Biochemist: What surface does this 76-residue minibinder cover on its target, a chorismate--pyruvate lyase family protein from Halobacteriales?

Structural biologist: Mostly strands and neighbouring loops, with many acidic side chains and some nonpolar ones. The binder's first helix lies across them. Every structure and outcome here is computed, not measured.

Biochemist: The target sequence is MTSDIHTIRSKEQCTTIDDETFSTVERLILTHDGTVMRLLETLTGQSVDVDIVTRTVREDMLYRHVKLKPPGDSEPLAWAESEVDLASLDAEYADELREGNVGIGKLFREQRSETFRELVDVGLVTADDRRPSFVEPDAEVLFERTYDIYHDDTDIMTITEYFPKGEFEQFLP

The starting binder is MSRAERKARRKYKKLLRSLNRHSVQANYVLKKRGGPKDKIDGLQALVKDINAALKAEDYTEETVTALQARFARIMQ

Predicted starting complex, target first:
């Protein structure tokens, strides 16, 4: 068993989702093609808001950190970070994103753009060692997925989503 | 820094993040199976070193190659 994982995990291996590491609901979260917001709302029965923690522009890249949480003082269900290549976008959209006037999802809906999502990697991270400072779960282990978004064959965005391990089974019937 | 240099650094960042995730996952699986303590301890130490490299933004071929080789040796 362990001898089969001695190579570096590559993009082509990231879609292997085993049931020893991840529960059924966790595998559904990791592999879905819809929006994570809709998935979390359906799974939990609660509305979910985006709470933007930080936005930073460096070297034509937009970095964004968000919490995905129910309204009020509720704990986050998930956290996300995105990297957007502003140089790859039409100038109008890049300017709106730099100014924080619109959300990334809204821009894609309004543009009716030909976008493609590609799952890059899934796995586990420890809450103590790896997590960005804005990710503050009670769980010691998180599961994460990373995917790229392409527009017209150009990789314009990378998104990483963090979820607390073992906390979604409670929402299953 | 040059454009080529930026592209290489982004590649090595992604490789370190991938190695981190898979090292954590391997450790988790071994713990659940009651696997060898030496491998579990080795993976825990490796995860800390990968995270330190990520925090230091040490996105170089030398660092990636060394940590990948260490993972492979632990998992033999």
């Amino acid at each position: 068993m362990t001898s089969d994982i001695h190579t570096i995990r590559s993009k082509e291996q990231c879609t292997t989702i085993d049931d020893e590491t991840f529960s059924t609901v966790e595998r559904l979260i990791l592999t879905h093609d819809g929006t994570v917001m809709r998935l979390l709302e359906t799974l939990t029965g609660q509305s979910v808001d985006v709470d933007i923690v930080t936005r930073t522009v460096r070297e034509d890249m937009l970095y964004r950190h968000v919490k995905l949480k129910p309204p009020g003082d509720s704990e986050p269900l998930a956290w996300a970070e995105s990297e957007v290549d502003l140089a790859s976008l039409d100038a109008e959209y890049a300017d709106e994103l730099r100014e924080g006037n619109v959300g990334i999802g809204k821009l894609f809906r309004e543009q009716r753009s030909e976008t493609f999502r590609e799952l890059v990697d899934v796995g586990l991270v420890t809450a103590d060692d790896r997590r960005p400072s804005f990710v503050e779960p009670d769980a010691e282990v998180l599961f994460e997925r990373t995917y790229d978004i392409y527009h017209d064959d150009t990789d314009i965005m990378t998104i990483t989503e963090y979820f607390p391990k073992g906390e979604f089974e409670q929402f299953l019937p | 820094m040059s454009r080529a240099e930026r592209k290489a650094r982004r590649k090595y960042k992604k490789l370190l993040r991938s190695l981190n995730r898979h090292s954590v996952q391997a450790n988790y699986v071994l713990k659940k199976r009651g696997g060898p303590k030496d491998k579990i301890d080795g993976l825990q130490a490796l995860v800390k070193d990968i995270n330190a490299a990520l925090k230091a933004e040490d996105y170089t071929e030398e660092t990636v190659t060394a940590l990948q080789a260490r993972f492979a040796r632990i998992m033999q």

Binder Arg6, in the first helix, grazes target Glu59. Before I order arginine 6 to proline, does it hurt binding?

Structural biologist: Yes, predicted binding suffers. Proline makes no lasting contact and, lacking a backbone NH, probably disturbs the helix.

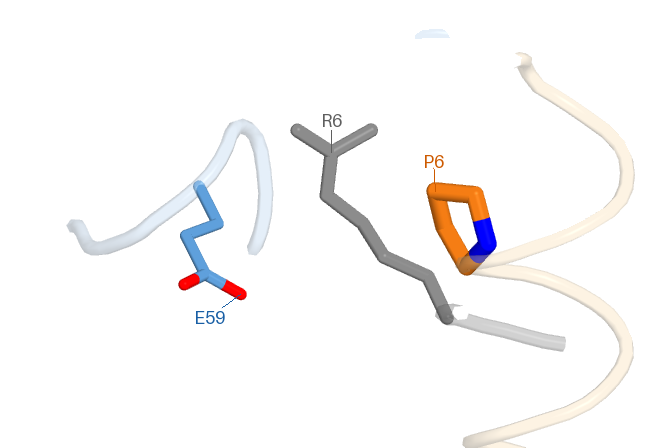
Arginine 6 to proline near target Glu59, with the old side chain gray, the new orange and target residues blue. Each close-up shows one of several predicted models, with close polar atoms joined by dashes; the text goes by what most predictions agree on, which may be fewer bonds.

Biochemist: In that helix, Lys13 forms a salt bridge with target Glu83, and His22 hydrogen-bonds to target Arg9 and Asp121. How do lysine 13 to histidine and histidine 22 to serine together affect the bound state?

Structural biologist: The modelled complex is destabilised. His13 only brushes Glu83, and Ser22 has no stable partner. Either loss could be responsible.

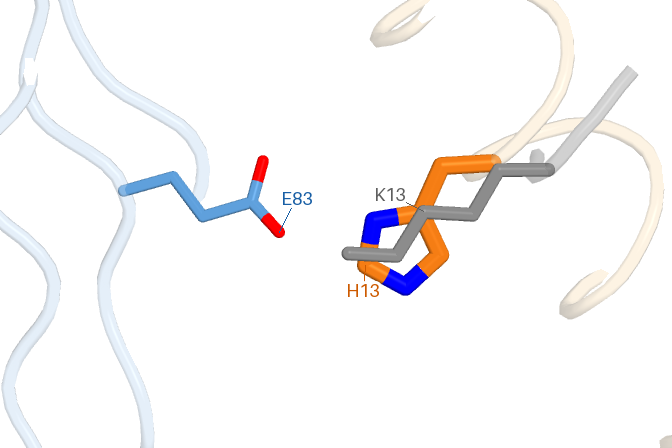
Lysine 13 to histidine, with target Glu83.

Biochemist: Binder Arg21 lies against target Gly123 and pairs with Asp121 and Glu144. What's the verdict on arginine 21 to proline?

Structural biologist: Unfavourable, with weaker predicted binding. Proline touches Gly123 and Glu144, but both salt bridges go, and it may also bend the helix.

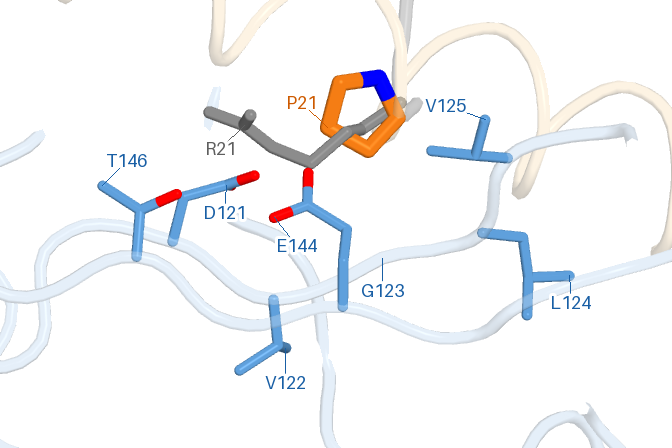
Arginine 21 to proline, with target Asp121, Gly123 and Glu144.

Biochemist: Binder Arg17 pairs with target Glu81 and hydrogen-bonds to Thr160 and Tyr162, close to the target's Arg130. Binder Arg33 pairs with target Glu20. Would arginine 17 to methionine with arginine 33 to lysine hurt?

Structural biologist: No, the pair is predicted to help, and this variant becomes the running best. Met17 packs against Thr160, while Lys33 hardly reaches Glu20. Removing repulsion from Arg130 may outweigh the lost polar contacts, though neither replacement can be credited alone.

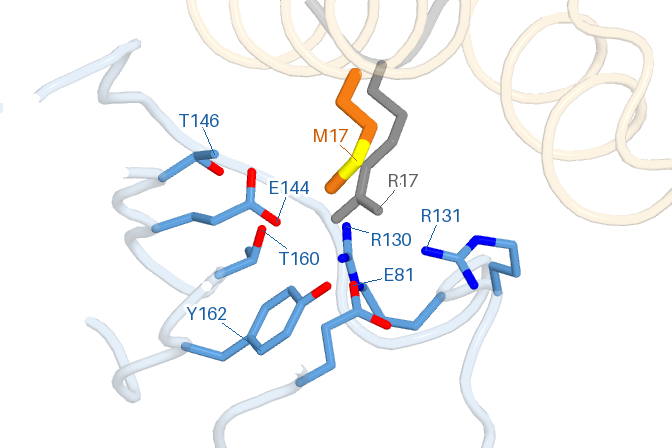
Arginine 17 to methionine, with target Glu81, Arg130 and Thr160.

Biochemist: Tyr28, in the first helix, rests on target Thr21 and Leu124. Lys48, in the second, skims target Asp129. What do tyrosine 28 to leucine and lysine 48 to histidine do to the complex?

Structural biologist: Its predicted stability is about the same, so neither is kept. Leu28 only grazes target Leu124 and Val141, and binder Gln25 loses its packing, but His48 hydrogen-bonds to Asp129. Gain and loss may cancel.

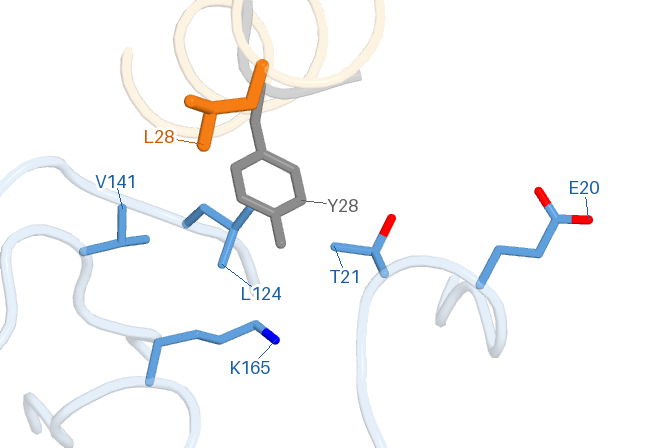
Tyrosine 28 to leucine, with target Thr21, Leu124 and Val141.

Biochemist: Lys55, in the second helix, has no regular partner on the target. Your verdict on lysine 55 to aspartate?

Structural biologist: Strongly unfavourable, with much weaker predicted binding. Asp55 gains a salt bridge to target Arg130, but binder Met17 and Arg21 lose packing. Perhaps the new pairing draws the first helix out of position.

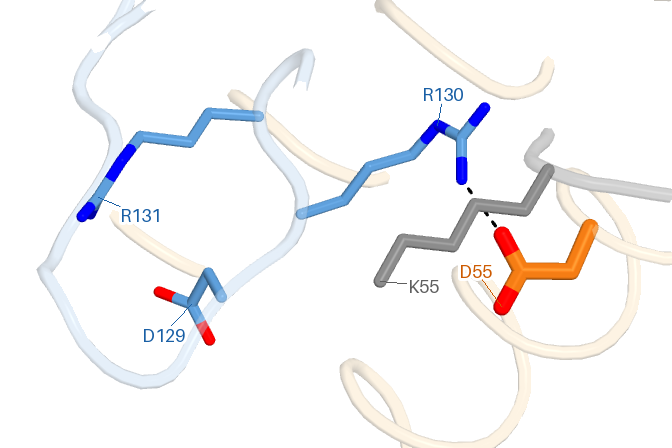
Lysine 55 to aspartate, with target Asp129, Arg130 and Arg131.

Biochemist: Binder Val24 sits on the target strand at Leu124, Val125 and Thr126. Before I order valine 24 to leucine, is there a cost?

Structural biologist: Yes, predicted binding suffers badly. Leucine touches the same residues, but neighbouring Gln25 comes away from target Phe22 and Leu124. The larger side chain may prop the helix off the surface.

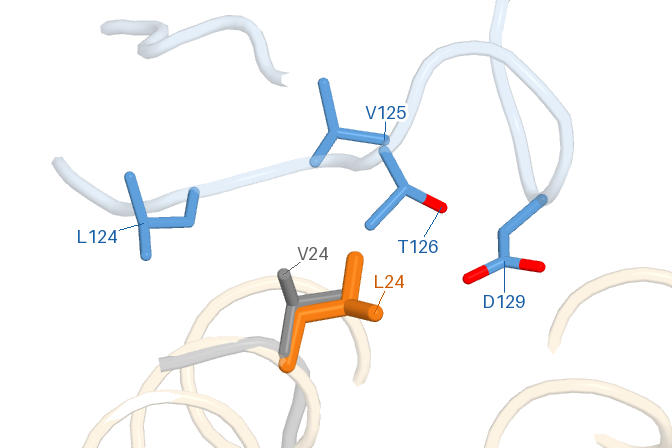
Valine 24 to leucine, with target Leu124, Val125 and Thr126.

Biochemist: Binder Arg10 forms a salt bridge with target Asp155 and hydrogen-bonds to its backbone and to Thr158. How would you characterise arginine 10 to glutamate?

Structural biologist: It destabilises the modelled complex. Glutamate keeps none of those contacts, and this acidic patch probably repels it.

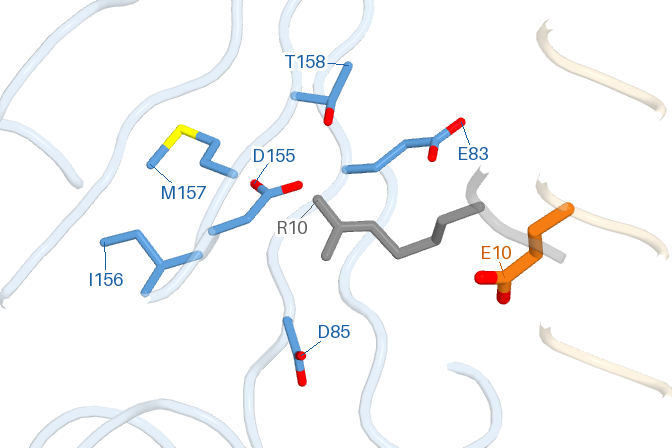
Arginine 10 to glutamate, with target Asp155 and Thr158.

Biochemist: Tyr59, in a binder loop, makes no consistent target contact. What's the verdict on tyrosine 59 to lysine?

Structural biologist: Unfavourable, with weaker binding expected. Lysine finds no partner either. Contacts shift elsewhere, and binder Glu57 loses its salt bridge to target Arg58, so the effect may be indirect.

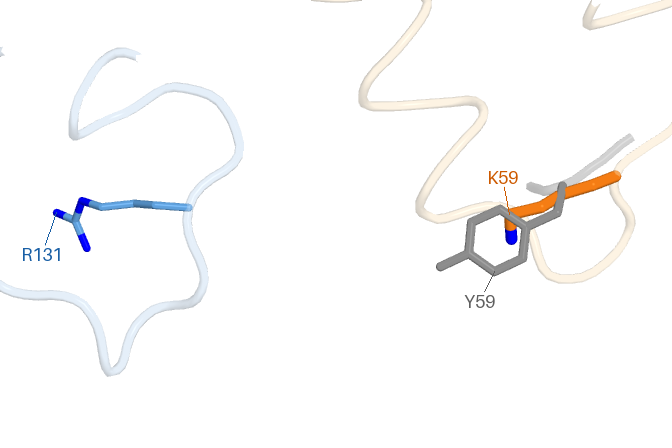
Tyrosine 59 to lysine, with target Arg131.

Biochemist: Binder Lys13 both packs and pairs with target Glu83. Would lysine 13 to phenylalanine harm binding?

Structural biologist: Yes, the prediction is weaker. The ring scarcely touches Glu83, and binder Arg10 and Lys14 lose their salt bridges to target Asp155. Together with the histidine variant, this suggests the position needs a flexible, positively charged side chain.

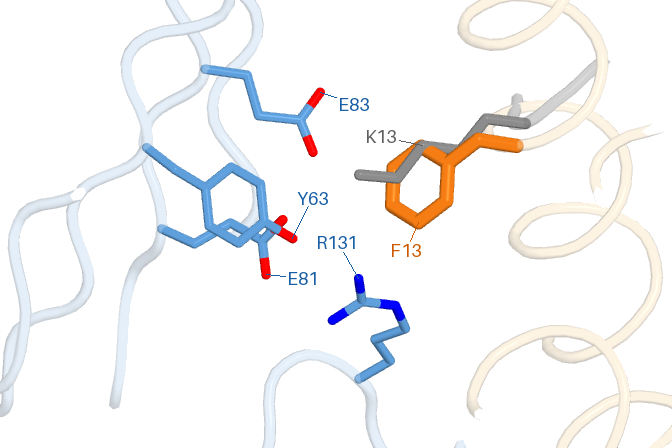
Lysine 13 to phenylalanine, with target Glu81 and Glu83.

Biochemist: Leu19, in the first helix, has no steady contact with the target. How does leucine 19 to valine affect the bound state?

Structural biologist: It is predicted to be stabilised, making this the running best. Val19 packs against target Ile8, and binder Arg10 picks up target Met61. A small added hydrophobic contact is a plausible reason.

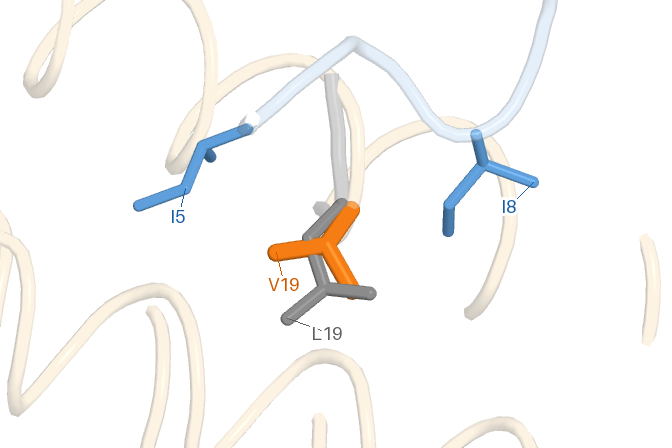
Leucine 19 to valine, with target Ile5 and Ile8.

Biochemist: Binder Val24 now rests on target Leu124 and Val125. Your verdict on valine 24 to isoleucine?

Structural biologist: Unfavourable, with weaker predicted binding. Isoleucine keeps both contacts and reaches target Asp129, but binder Arg6 loses a salt bridge to target Asp60, and Arg21 some packing. As with leucine, one extra carbon seems too much.

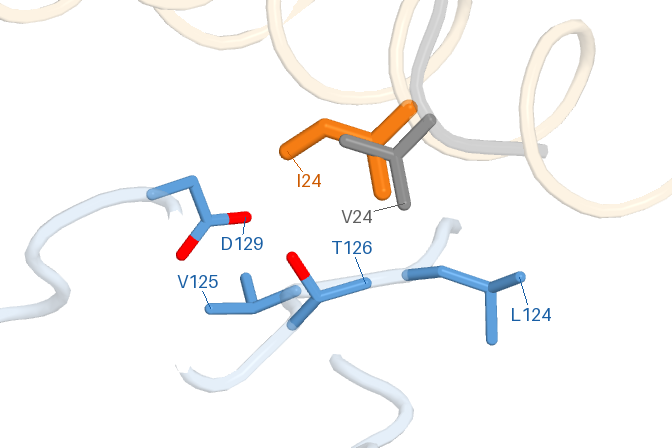
Valine 24 to isoleucine, with target Leu124, Val125 and Asp129.

Biochemist: Leu54, in the second helix, leans on target Arg130. Before leucine 54 to valine goes on the order sheet, does it hurt?

Structural biologist: Yes, modelled binding suffers. Valine is apparently too short to reach Arg130, and binder Arg6, Arg10 and Met17 also lose contacts.

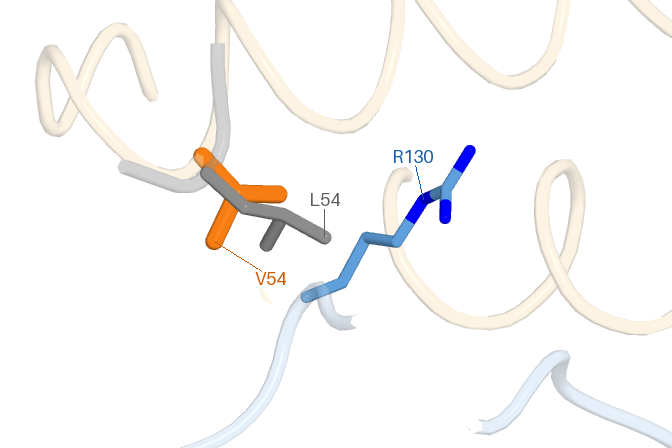
Leucine 54 to valine, with target Arg130.

Biochemist: Asn51, on the same helix, packs against target Asp129. What impact does asparagine 51 to lysine have on the complex?

Structural biologist: The predicted complex is stabilised, and this becomes the running best. Lys51 forms a salt bridge with target Asp128 and a hydrogen bond with Thr126, while binder Tyr28 gains target Val141. Lysine's length and charge likely suit this acidic loop.

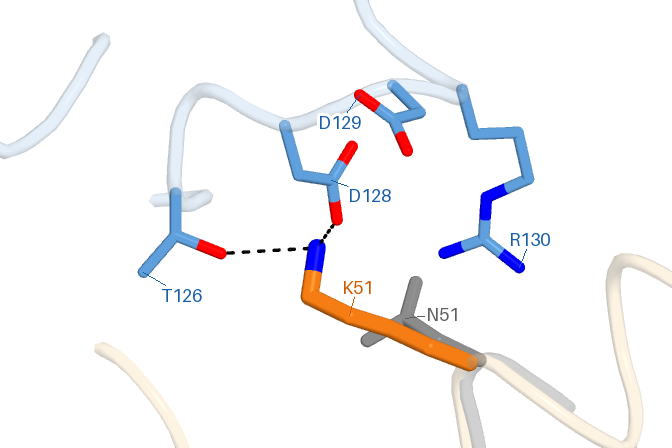
Asparagine 51 to lysine, with target Thr126, Asp128 and Asp129.

Biochemist: With Lys51 in place, binder Val24 touches target Leu124, Val125 and Thr126. What's the verdict on valine 24 to isoleucine here?

Structural biologist: Very unfavourable, with far weaker predicted binding. Isoleucine loses Thr126. That fits a tight site, though this loss alone hardly explains so large a drop.

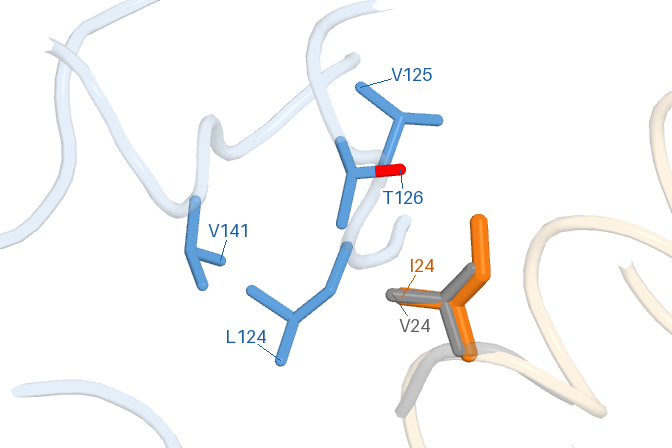
Valine 24 to isoleucine, with target Leu124, Val125 and Thr126.

Biochemist: Binder Met17 rests on target Thr160. Binder Arg21 pairs with target Asp121 and Glu144 and hydrogen-bonds to Thr146. Would methionine 17 to asparagine with arginine 21 to phenylalanine hurt?

Structural biologist: Yes, binding is expected to suffer. Asn17 has no lasting contact. Phe21 lies against target Gly123, Val125 and Glu144 but, like proline, cannot form salt bridges. That probably matters, although the two replacements can't be separated.

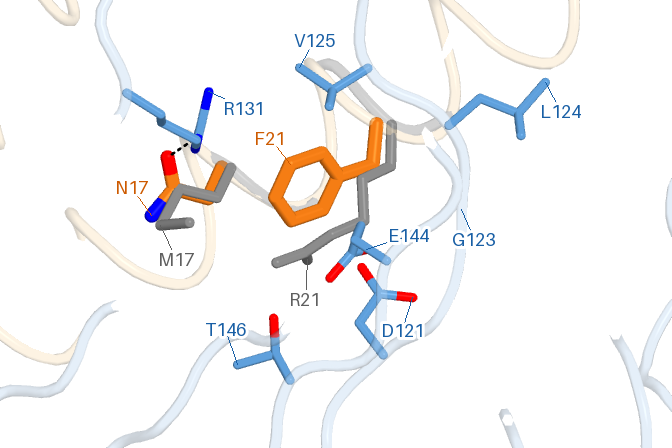
Arginine 21 to phenylalanine and methionine 17 to asparagine, with target Asp121, Glu144 and Thr146.

Biochemist: Binder Ser18 hydrogen-bonds to target Asp121. How would you characterise serine 18 to lysine?

Structural biologist: It destabilises the modelled complex. Lysine touches Asp121 without forming a salt bridge, and the hydrogen bonds to it from position 18 and binder His22 both disappear. A long side chain probably crowds this spot, despite its complementary charge.

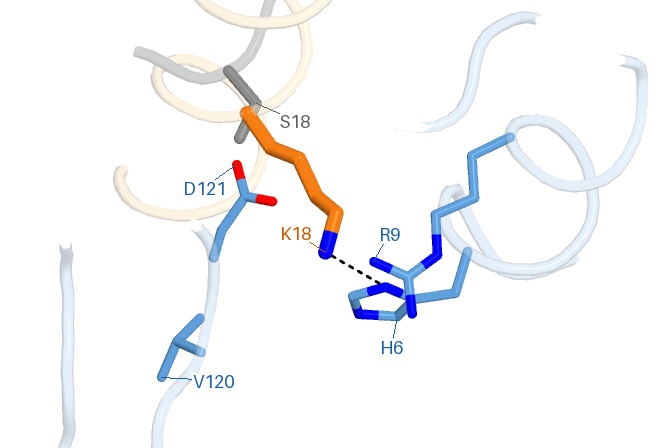
Serine 18 to lysine, with target Arg9 and Asp121.

Biochemist: Which design comes out best overall?

Structural biologist: The one carrying arginine 17 to methionine, arginine 33 to lysine, leucine 19 to valine and asparagine 51 to lysine. Its predicted binding is far better than the starting binder's, and its interface is modelled with confidence.

Its sequence is MSRAERKARRKYKKLLMSVNRHSVQANYVLKKKGGPKDKIDGLQALVKDIKAALKAEDYTEETVTALQARFARIMQ

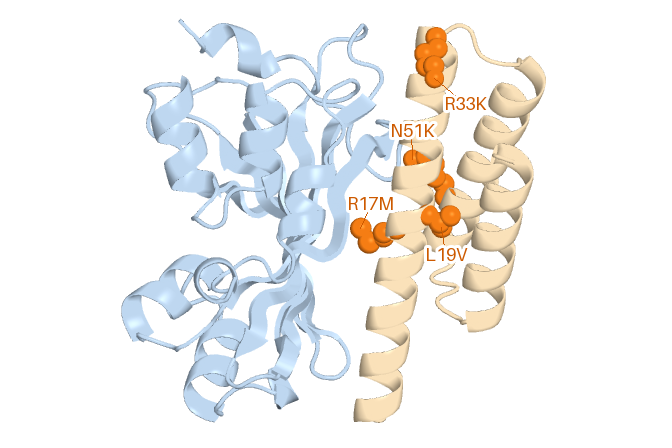
The final complex, with the target pale blue, the binder pale orange and side chains that differ from the start as orange spheres.

Biochemist: So what does this target want from a binder?

Structural biologist: The predictions favour long, positively charged side chains along the first helix, facing the target's acidic residues: Arg10 at Asp155, Lys13 at Glu83, Arg21 at Asp121 and Glu144. Binder Arg6 and Lys14 add salt bridges, and Lys51 on the second helix reaches target Asp128.

Elsewhere they favour a close fit: small Ser18 and nearby His22 hydrogen-bonding to target Asp121, and compact Val24 on the strand around target Leu124, where binder Gln25 and Tyr28 also pack. Valine is preferred at binder position 19 and leucine over valine at 54. Uncharged methionine appears to suit 17, though it arrives with another replacement.

They disfavour proline in the first helix, removing or reversing the paired positive charges, extra bulk at binder positions 18 and 24, aspartate at 55 and lysine at 59. A new salt bridge can come with weaker predicted binding, so judge each replacement by what happens across the whole interface.